Scientist: The target is the Activator of Hsp90 ATPase homologue 1/2-like C-terminal domain-containing protein, from bacteria.

Target sequence: MEYGSIEREIHVEATPEVVYEVISTPEHLREWWPDEAEFEPVPGATGVISFGDTSTPEAHVVPLTVVEADPPRRFSFRWVYDEDAAATPANSLLVTFDLVPSGAGTLLRFTETGFREKGWEAAVLEEQYRDHTSGWDHYLPRLVTYVDRLVSTP

Starting minibinder sequence: MKELENMTFKELVEELRRRDPEAYREAMEIAERMFEEGKEKPYPPGFVRAALRKILRAILREIRRRKRR

The two are predicted to dock like this:
């Protein structure tokens, strides 16, 4: 099995401009992905996202670095690296959203890459890839549901 | 540490259980709470494992540090 990238394509019933805002702003991200998010959606900005109650020590806080911000076509960021280090291709994963107009809606192309570049041994690489695949199969449908609600409100 | 970073979740759990059984039981209780405490639904098991790997590595680093002068 090849563990180089996770790739998904999703049709979303909103314009690329709306979808871009949903995938790139902390306020919208909190509706479909992390429980908390804090970052500026501009290239080079660093911030955090978190899962779980941040008032508890169990919360999973993850650093994030924005790489590309090209509205409404592409937003990308690196994550899964140690908080006291800068993100590099060798220590992090890259998430990329590419948005293509498709009729009245948007074809969202999601990728997560960098698994092999992280240098994990085979057993850890497989575990990480499976965990991330399961996670994105959980959260990407929530993005679609959220956008549908957002644009259906009169 | 690079060595801890290349341990699977199962390996981290087994190492902690061996080195500090009480910390192991506490970590497993944390895992159960996290699995049950999503905002609108439970977190996927993969996200729970990611959080626990970070916790387990921190505990194991501290255990290794105490053995050094």

Colleague: The structures and binding effects discussed here all come from prediction rather than measurement.

Scientist: What does R53H, in the binder's third helix, do?

Colleague: Predicted affinity decreases. Arg53 forms salt bridges with Glu127 and Asp131 on a target helix. Histidine is shorter and mostly neutral, so it probably cannot replace them, and the variant has no reliable bound arrangement.

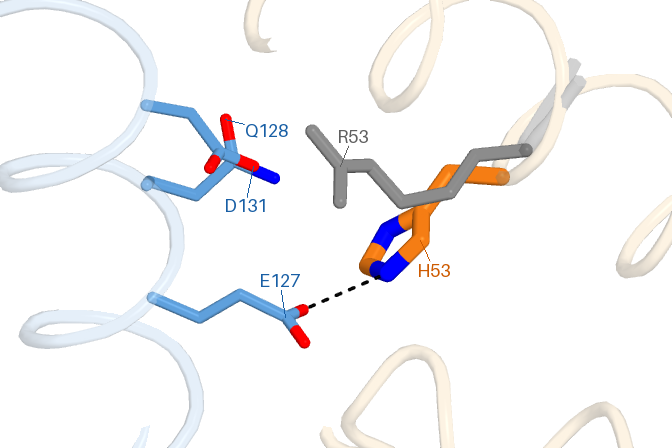
R53H, with the old side chain in gray, the new one in orange, and target Glu127, Gln128 and Asp131 in blue. These views use one predicted model apiece and draw its polar contacts as dashes; the text follows the consensus of the predictions, so the two can differ.

Scientist: And R53A?

Colleague: It is a poorer predicted binder than the start. Alanine offers the same acidic patch neither charge nor reach, and the binder's placement becomes uncertain.

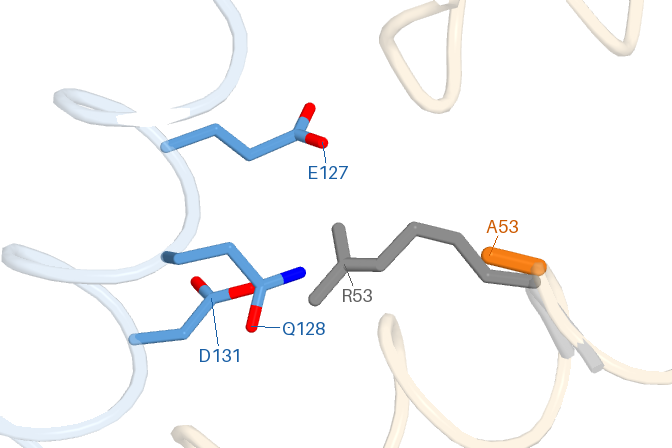
R53A beside target Glu127, Gln128 and Asp131.

Scientist: How about threonine, R53T?

Colleague: The modelled interaction gets weaker, so the start remains the best design so far. Again no dependable complex emerges, suggesting that a short polar side chain cannot stand in for arginine.

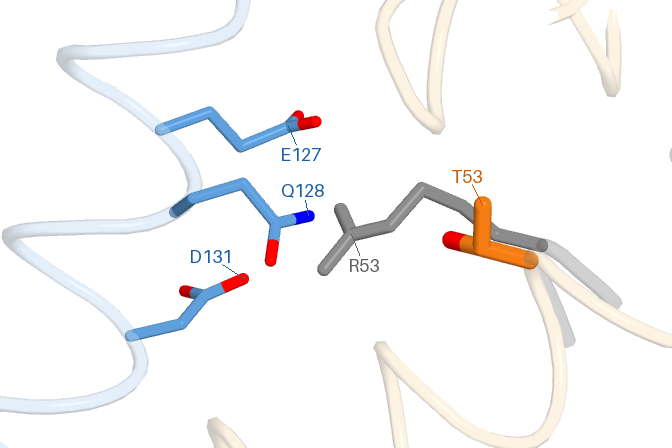
R53T with target Glu127, Gln128 and Asp131.

Scientist: What happens with I30R, in the second helix?

Colleague: Predicted affinity increases, and the mutation is kept. Ile30 rests against Glu58 in a target loop; arginine preserves that contact and adds a salt bridge, which may account for the gain. However, the binder's Arg33 loses its own bridge to Glu58, so this is partly an exchange of partners.

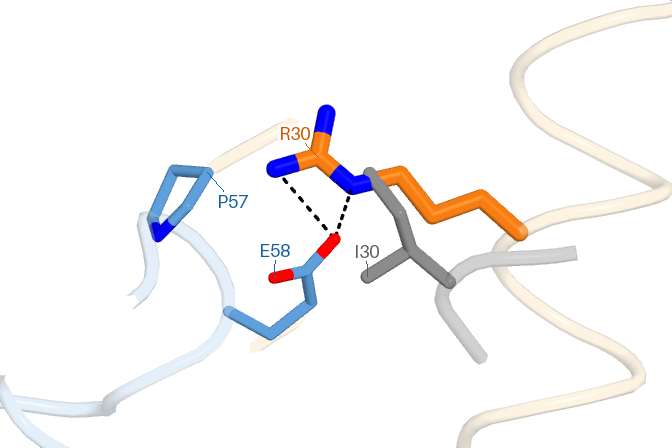
I30R near target Pro57 and Glu58.

Scientist: With Arg30 in place, what does R53Y do?

Colleague: That variant is far less likely to bind, by the model, so Arg53 stays. Tyrosine is large but uncharged, and it gives no trustworthy placement either. Size alone apparently cannot replace the salt bridges to target Glu127 and Asp131.

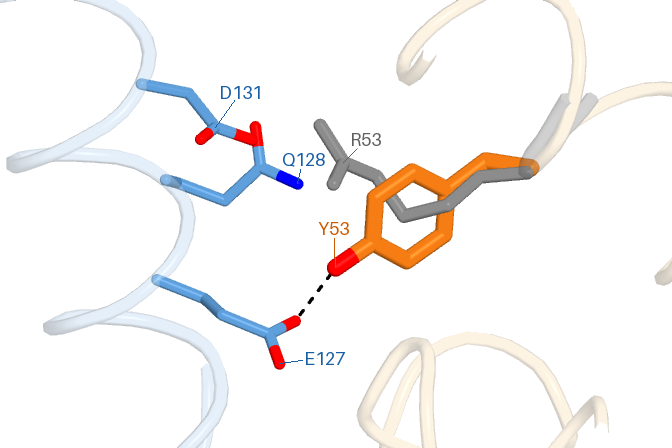
R53Y alongside target Glu127, Gln128 and Asp131.

Scientist: What about Y43L, in the loop before the third helix?

Colleague: It is predicted to be harmful. Tyr43 lies against target Asp35 and Gly52, hydrogen bonding to Asp35 and the Gly52 backbone. Leucine only grazes those residues and target Tyr139, probably because it lacks the ring's reach and the hydroxyl. Elsewhere, binder Arg33 regains its bridge to Glu58, while binder Thr8 loses contact with Glu127.

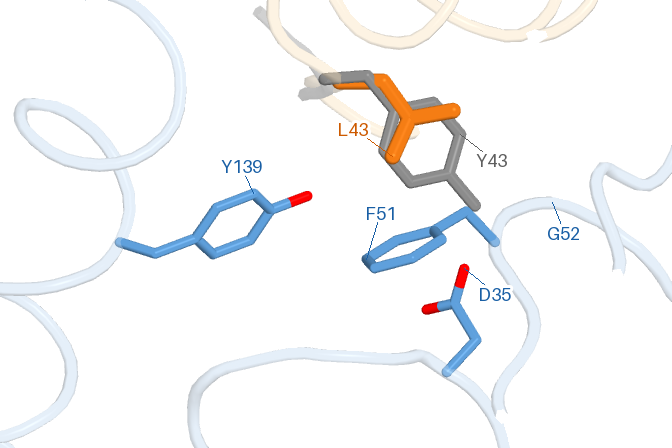
Y43L among target Asp35, Phe51, Gly52 and Tyr139.

Scientist: How does F47I, in the third helix, fare?

Colleague: It gives a better predicted binder, now the best design so far. Phe47 sits against target Phe51 and Tyr139, whereas isoleucine keeps only Phe51. The binder also loses Lys2's salt bridge to target Glu121 and Thr8's contact with Glu127, though its Glu5 no longer lies near the like-charged target Asp82. These contacts do not clearly explain the gain.

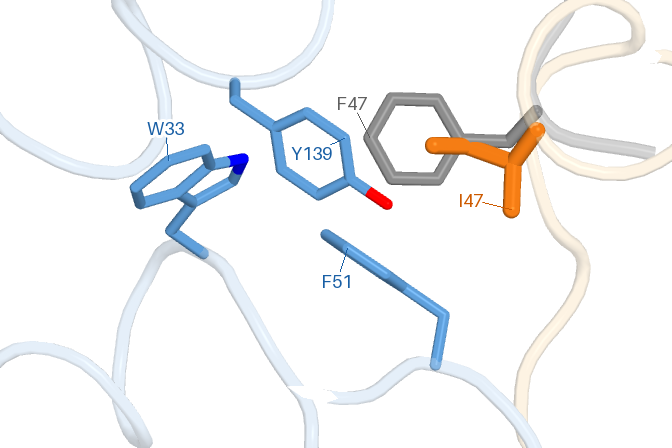
F47I with target Trp33, Phe51 and Tyr139.

Scientist: And A51R, a turn further along that helix?

Colleague: Predicted affinity decreases, so alanine stays. The binder's Ala51 touches target His60. Arginine retains this and adds a hydrogen bond to the backbone of target Glu58, so the contacts leave the decline unexplained.

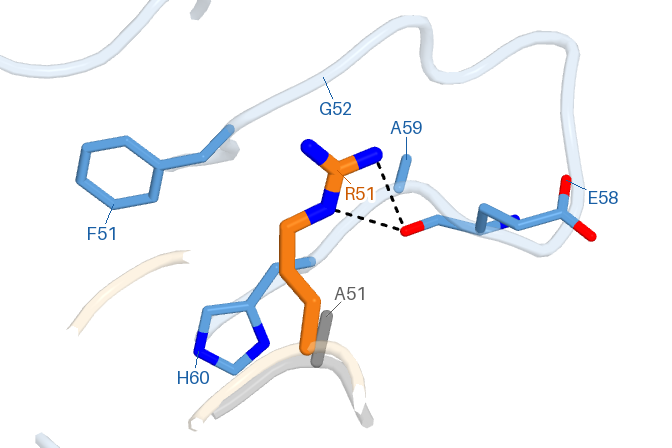
A51R amid target Phe51, Gly52, Glu58, Ala59 and His60.

Scientist: What does F9P do in the first helix?

Colleague: The modelled interaction gets much weaker. Phe9 hydrogen bonds through its backbone to target Glu127, and with proline the binder cannot be placed reliably. Proline has no backbone amide hydrogen to donate, a plausible cause, and it may also alter the local backbone shape.

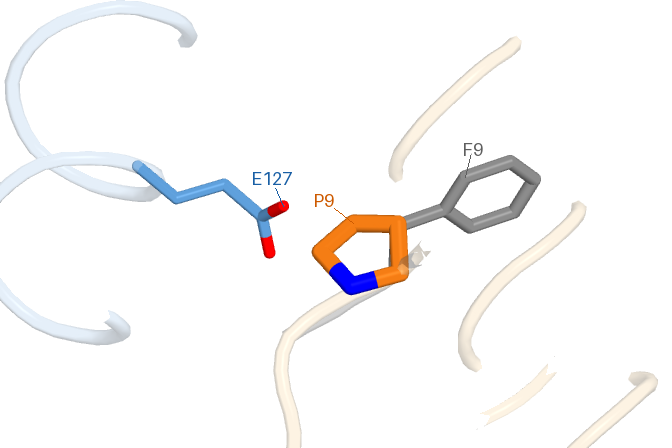
F9P laid onto the earlier design's pose, beside target Glu127.

Scientist: What if position 30 returns to isoleucine, R30I?

Colleague: Predicted affinity is about unchanged, and the best design so far keeps Arg30. Isoleucine still contacts target Glu58, without the salt bridge. Arginine's earlier advantage does not show with Ile47 present, so its value may depend on the surrounding sequence.

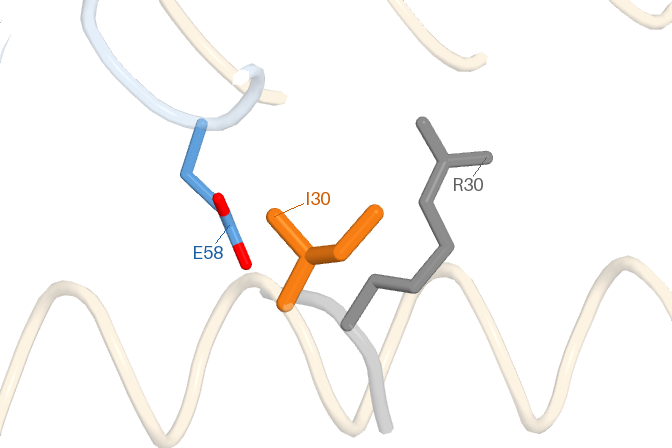
R30I next to target Glu58.

Scientist: What comes of P42D, in the loop before the third helix?

Colleague: Predicted affinity increases greatly, and Asp42 is carried forward with Arg30 and Ile47. Pro42 has no consistent contact with the target. Aspartate forms a salt bridge with target Arg142 and a hydrogen bond from its backbone to target His138, so both the negative charge and the freed backbone amide may contribute. Elsewhere, binder Lys2 and Thr8 recover their contacts with Glu121 and Glu127, and Ile47 now reaches target His60.

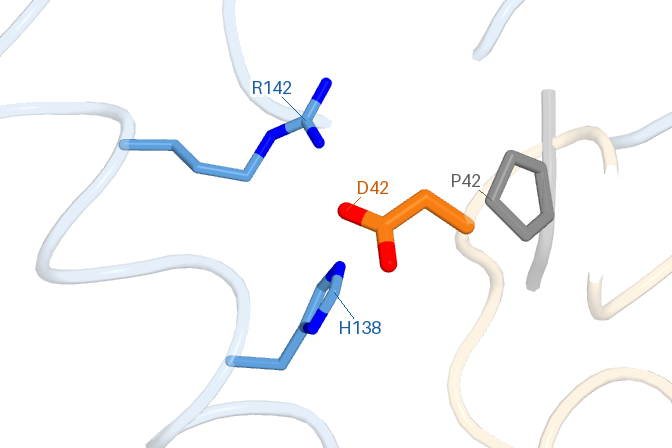
P42D with target His138 and Arg142.

Scientist: How about K54L, in the third helix?

Colleague: It makes a much poorer predicted binder. Lys54 hydrogen bonds to the backbone of target Val61, which a leucine side chain cannot do, and the variant has no convincing bound position. This part of the target strand seems to suit a long, polar partner.

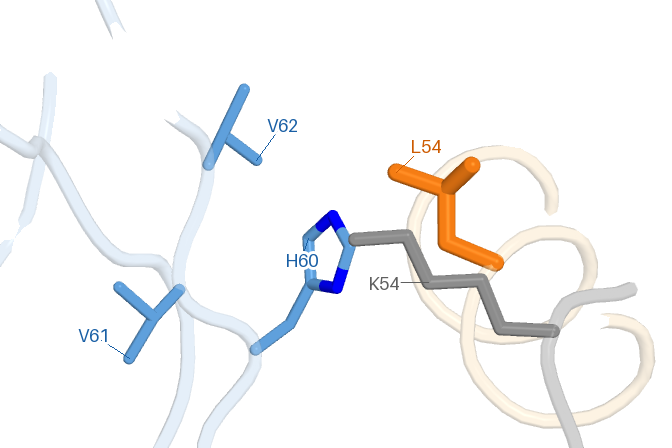
K54L near target His60, Val61 and Val62.

Scientist: And F9Y, back in the first helix?

Colleague: It is predicted to be harmless but brings no clear gain, so Phe9 stays. Tyrosine makes the same backbone hydrogen bond to target Glu127. Together with the proline result, this suggests that the backbone is what the target uses here.

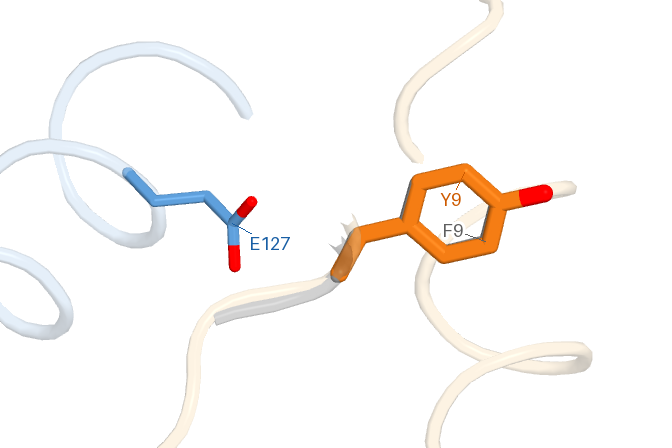
F9Y beside target Glu127.

Scientist: What does A51R do now that Asp42 is present?

Colleague: The modelled interaction is about as strong as before, and Ala51 is retained. Beyond alanine's contact with target His60, arginine lies along Glu58 and Ala59 and hydrogen bonds to the backbones of Pro57 and Ala59. Meanwhile, binder Ile47 loses His60, and binder Lys54 trades its hydrogen bond to Val61 for contact with His60. The gains and losses may cancel.

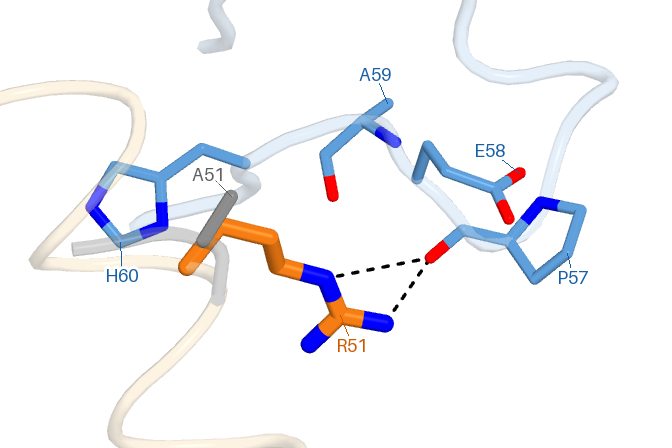
A51R alongside target Pro57, Glu58, Ala59 and His60.

Scientist: What if position 47 returns to phenylalanine, I47F?

Colleague: The variant is less likely to bind, by the model. In the best design so far, Ile47 nestles against target Phe51, His60 and Tyr139. Phenylalanine misses Tyr139, and binder Tyr43 loses contact with target Phe51. Isoleucine comes out ahead in both comparisons, whichever residue touches Tyr139, so perhaps its smaller shape simply fits better.

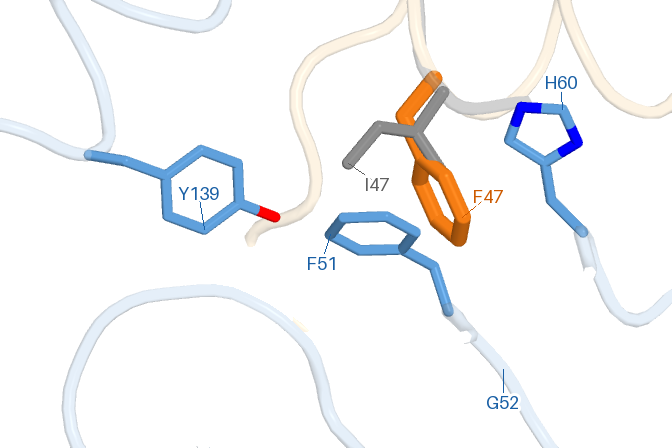
I47F among target Phe51, Gly52, His60 and Tyr139.

Scientist: And T8Y, just before the first helix?

Colleague: Predicted affinity decreases sharply. Thr8 fits against Ala123, Val124 and Glu127 on the target helix, and tyrosine keeps all but Ala123. That modest change hardly explains so large a drop. The ring may be too bulky, or threonine may help cap the binder's helix.

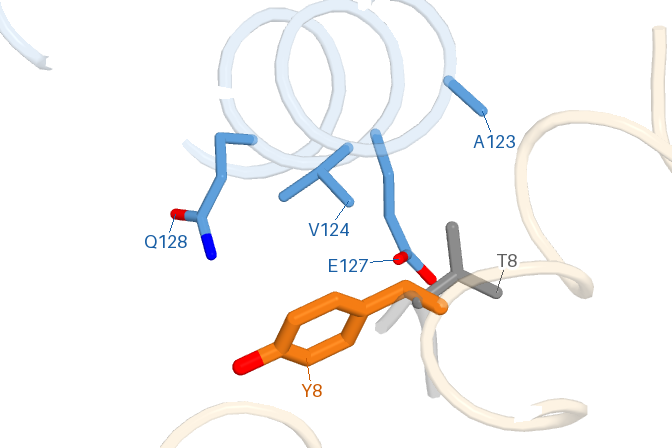
T8Y with target Ala123, Val124, Glu127 and Gln128.

Scientist: Which design is best overall?

Colleague: The one carrying I30R, P42D and F47I. It is a far better predicted binder than the start, and its interface is modelled with confidence.

Final sequence: MKELENMTFKELVEELRRRDPEAYREAMERAERMFEEGKEKDYPPGIVRAALRKILRAILREIRRRKRR

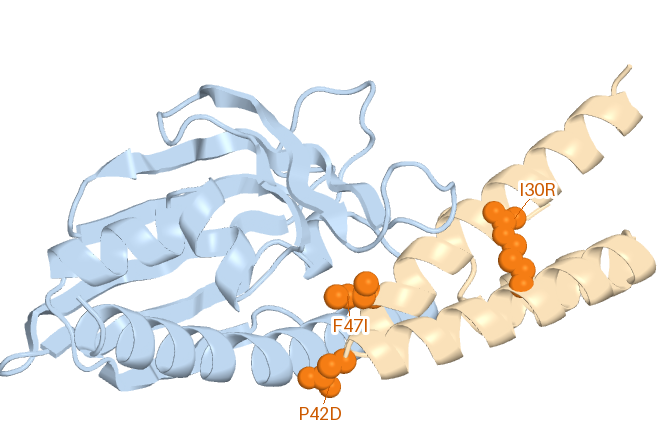
The whole final complex, with the target in pale blue, the binder in pale orange and the side chains that differ from the start as orange spheres.

Scientist: So what does this target want from a binder?

Colleague: The predictions favor complementary charges along the target's helical surface: arginine at binder position 53 facing Glu127 and Asp131, and aspartate at 42 facing Arg142, with its backbone bonded to His138. They favor tyrosine at 43 for hydrogen bonds to target Asp35 and Gly52, isoleucine over phenylalanine at 47 among the target's aromatic residues, and lysine at 54 for the backbone of target Val61. Near the binder's amino terminus, they favor a small threonine at 8 and a backbone at 9 able to bond with Glu127, whether the residue is phenylalanine or tyrosine.

Position 30 is more forgiving, with arginine predicted to be helpful in one setting and neutral in another. Alanine suffices at binder position 51, where arginine adds contacts without raising predicted affinity. By the model, the things to avoid are losing the positive charge at 53, leucine at 43 or 54, proline at 9 or 42, and a bulky tyrosine at 8.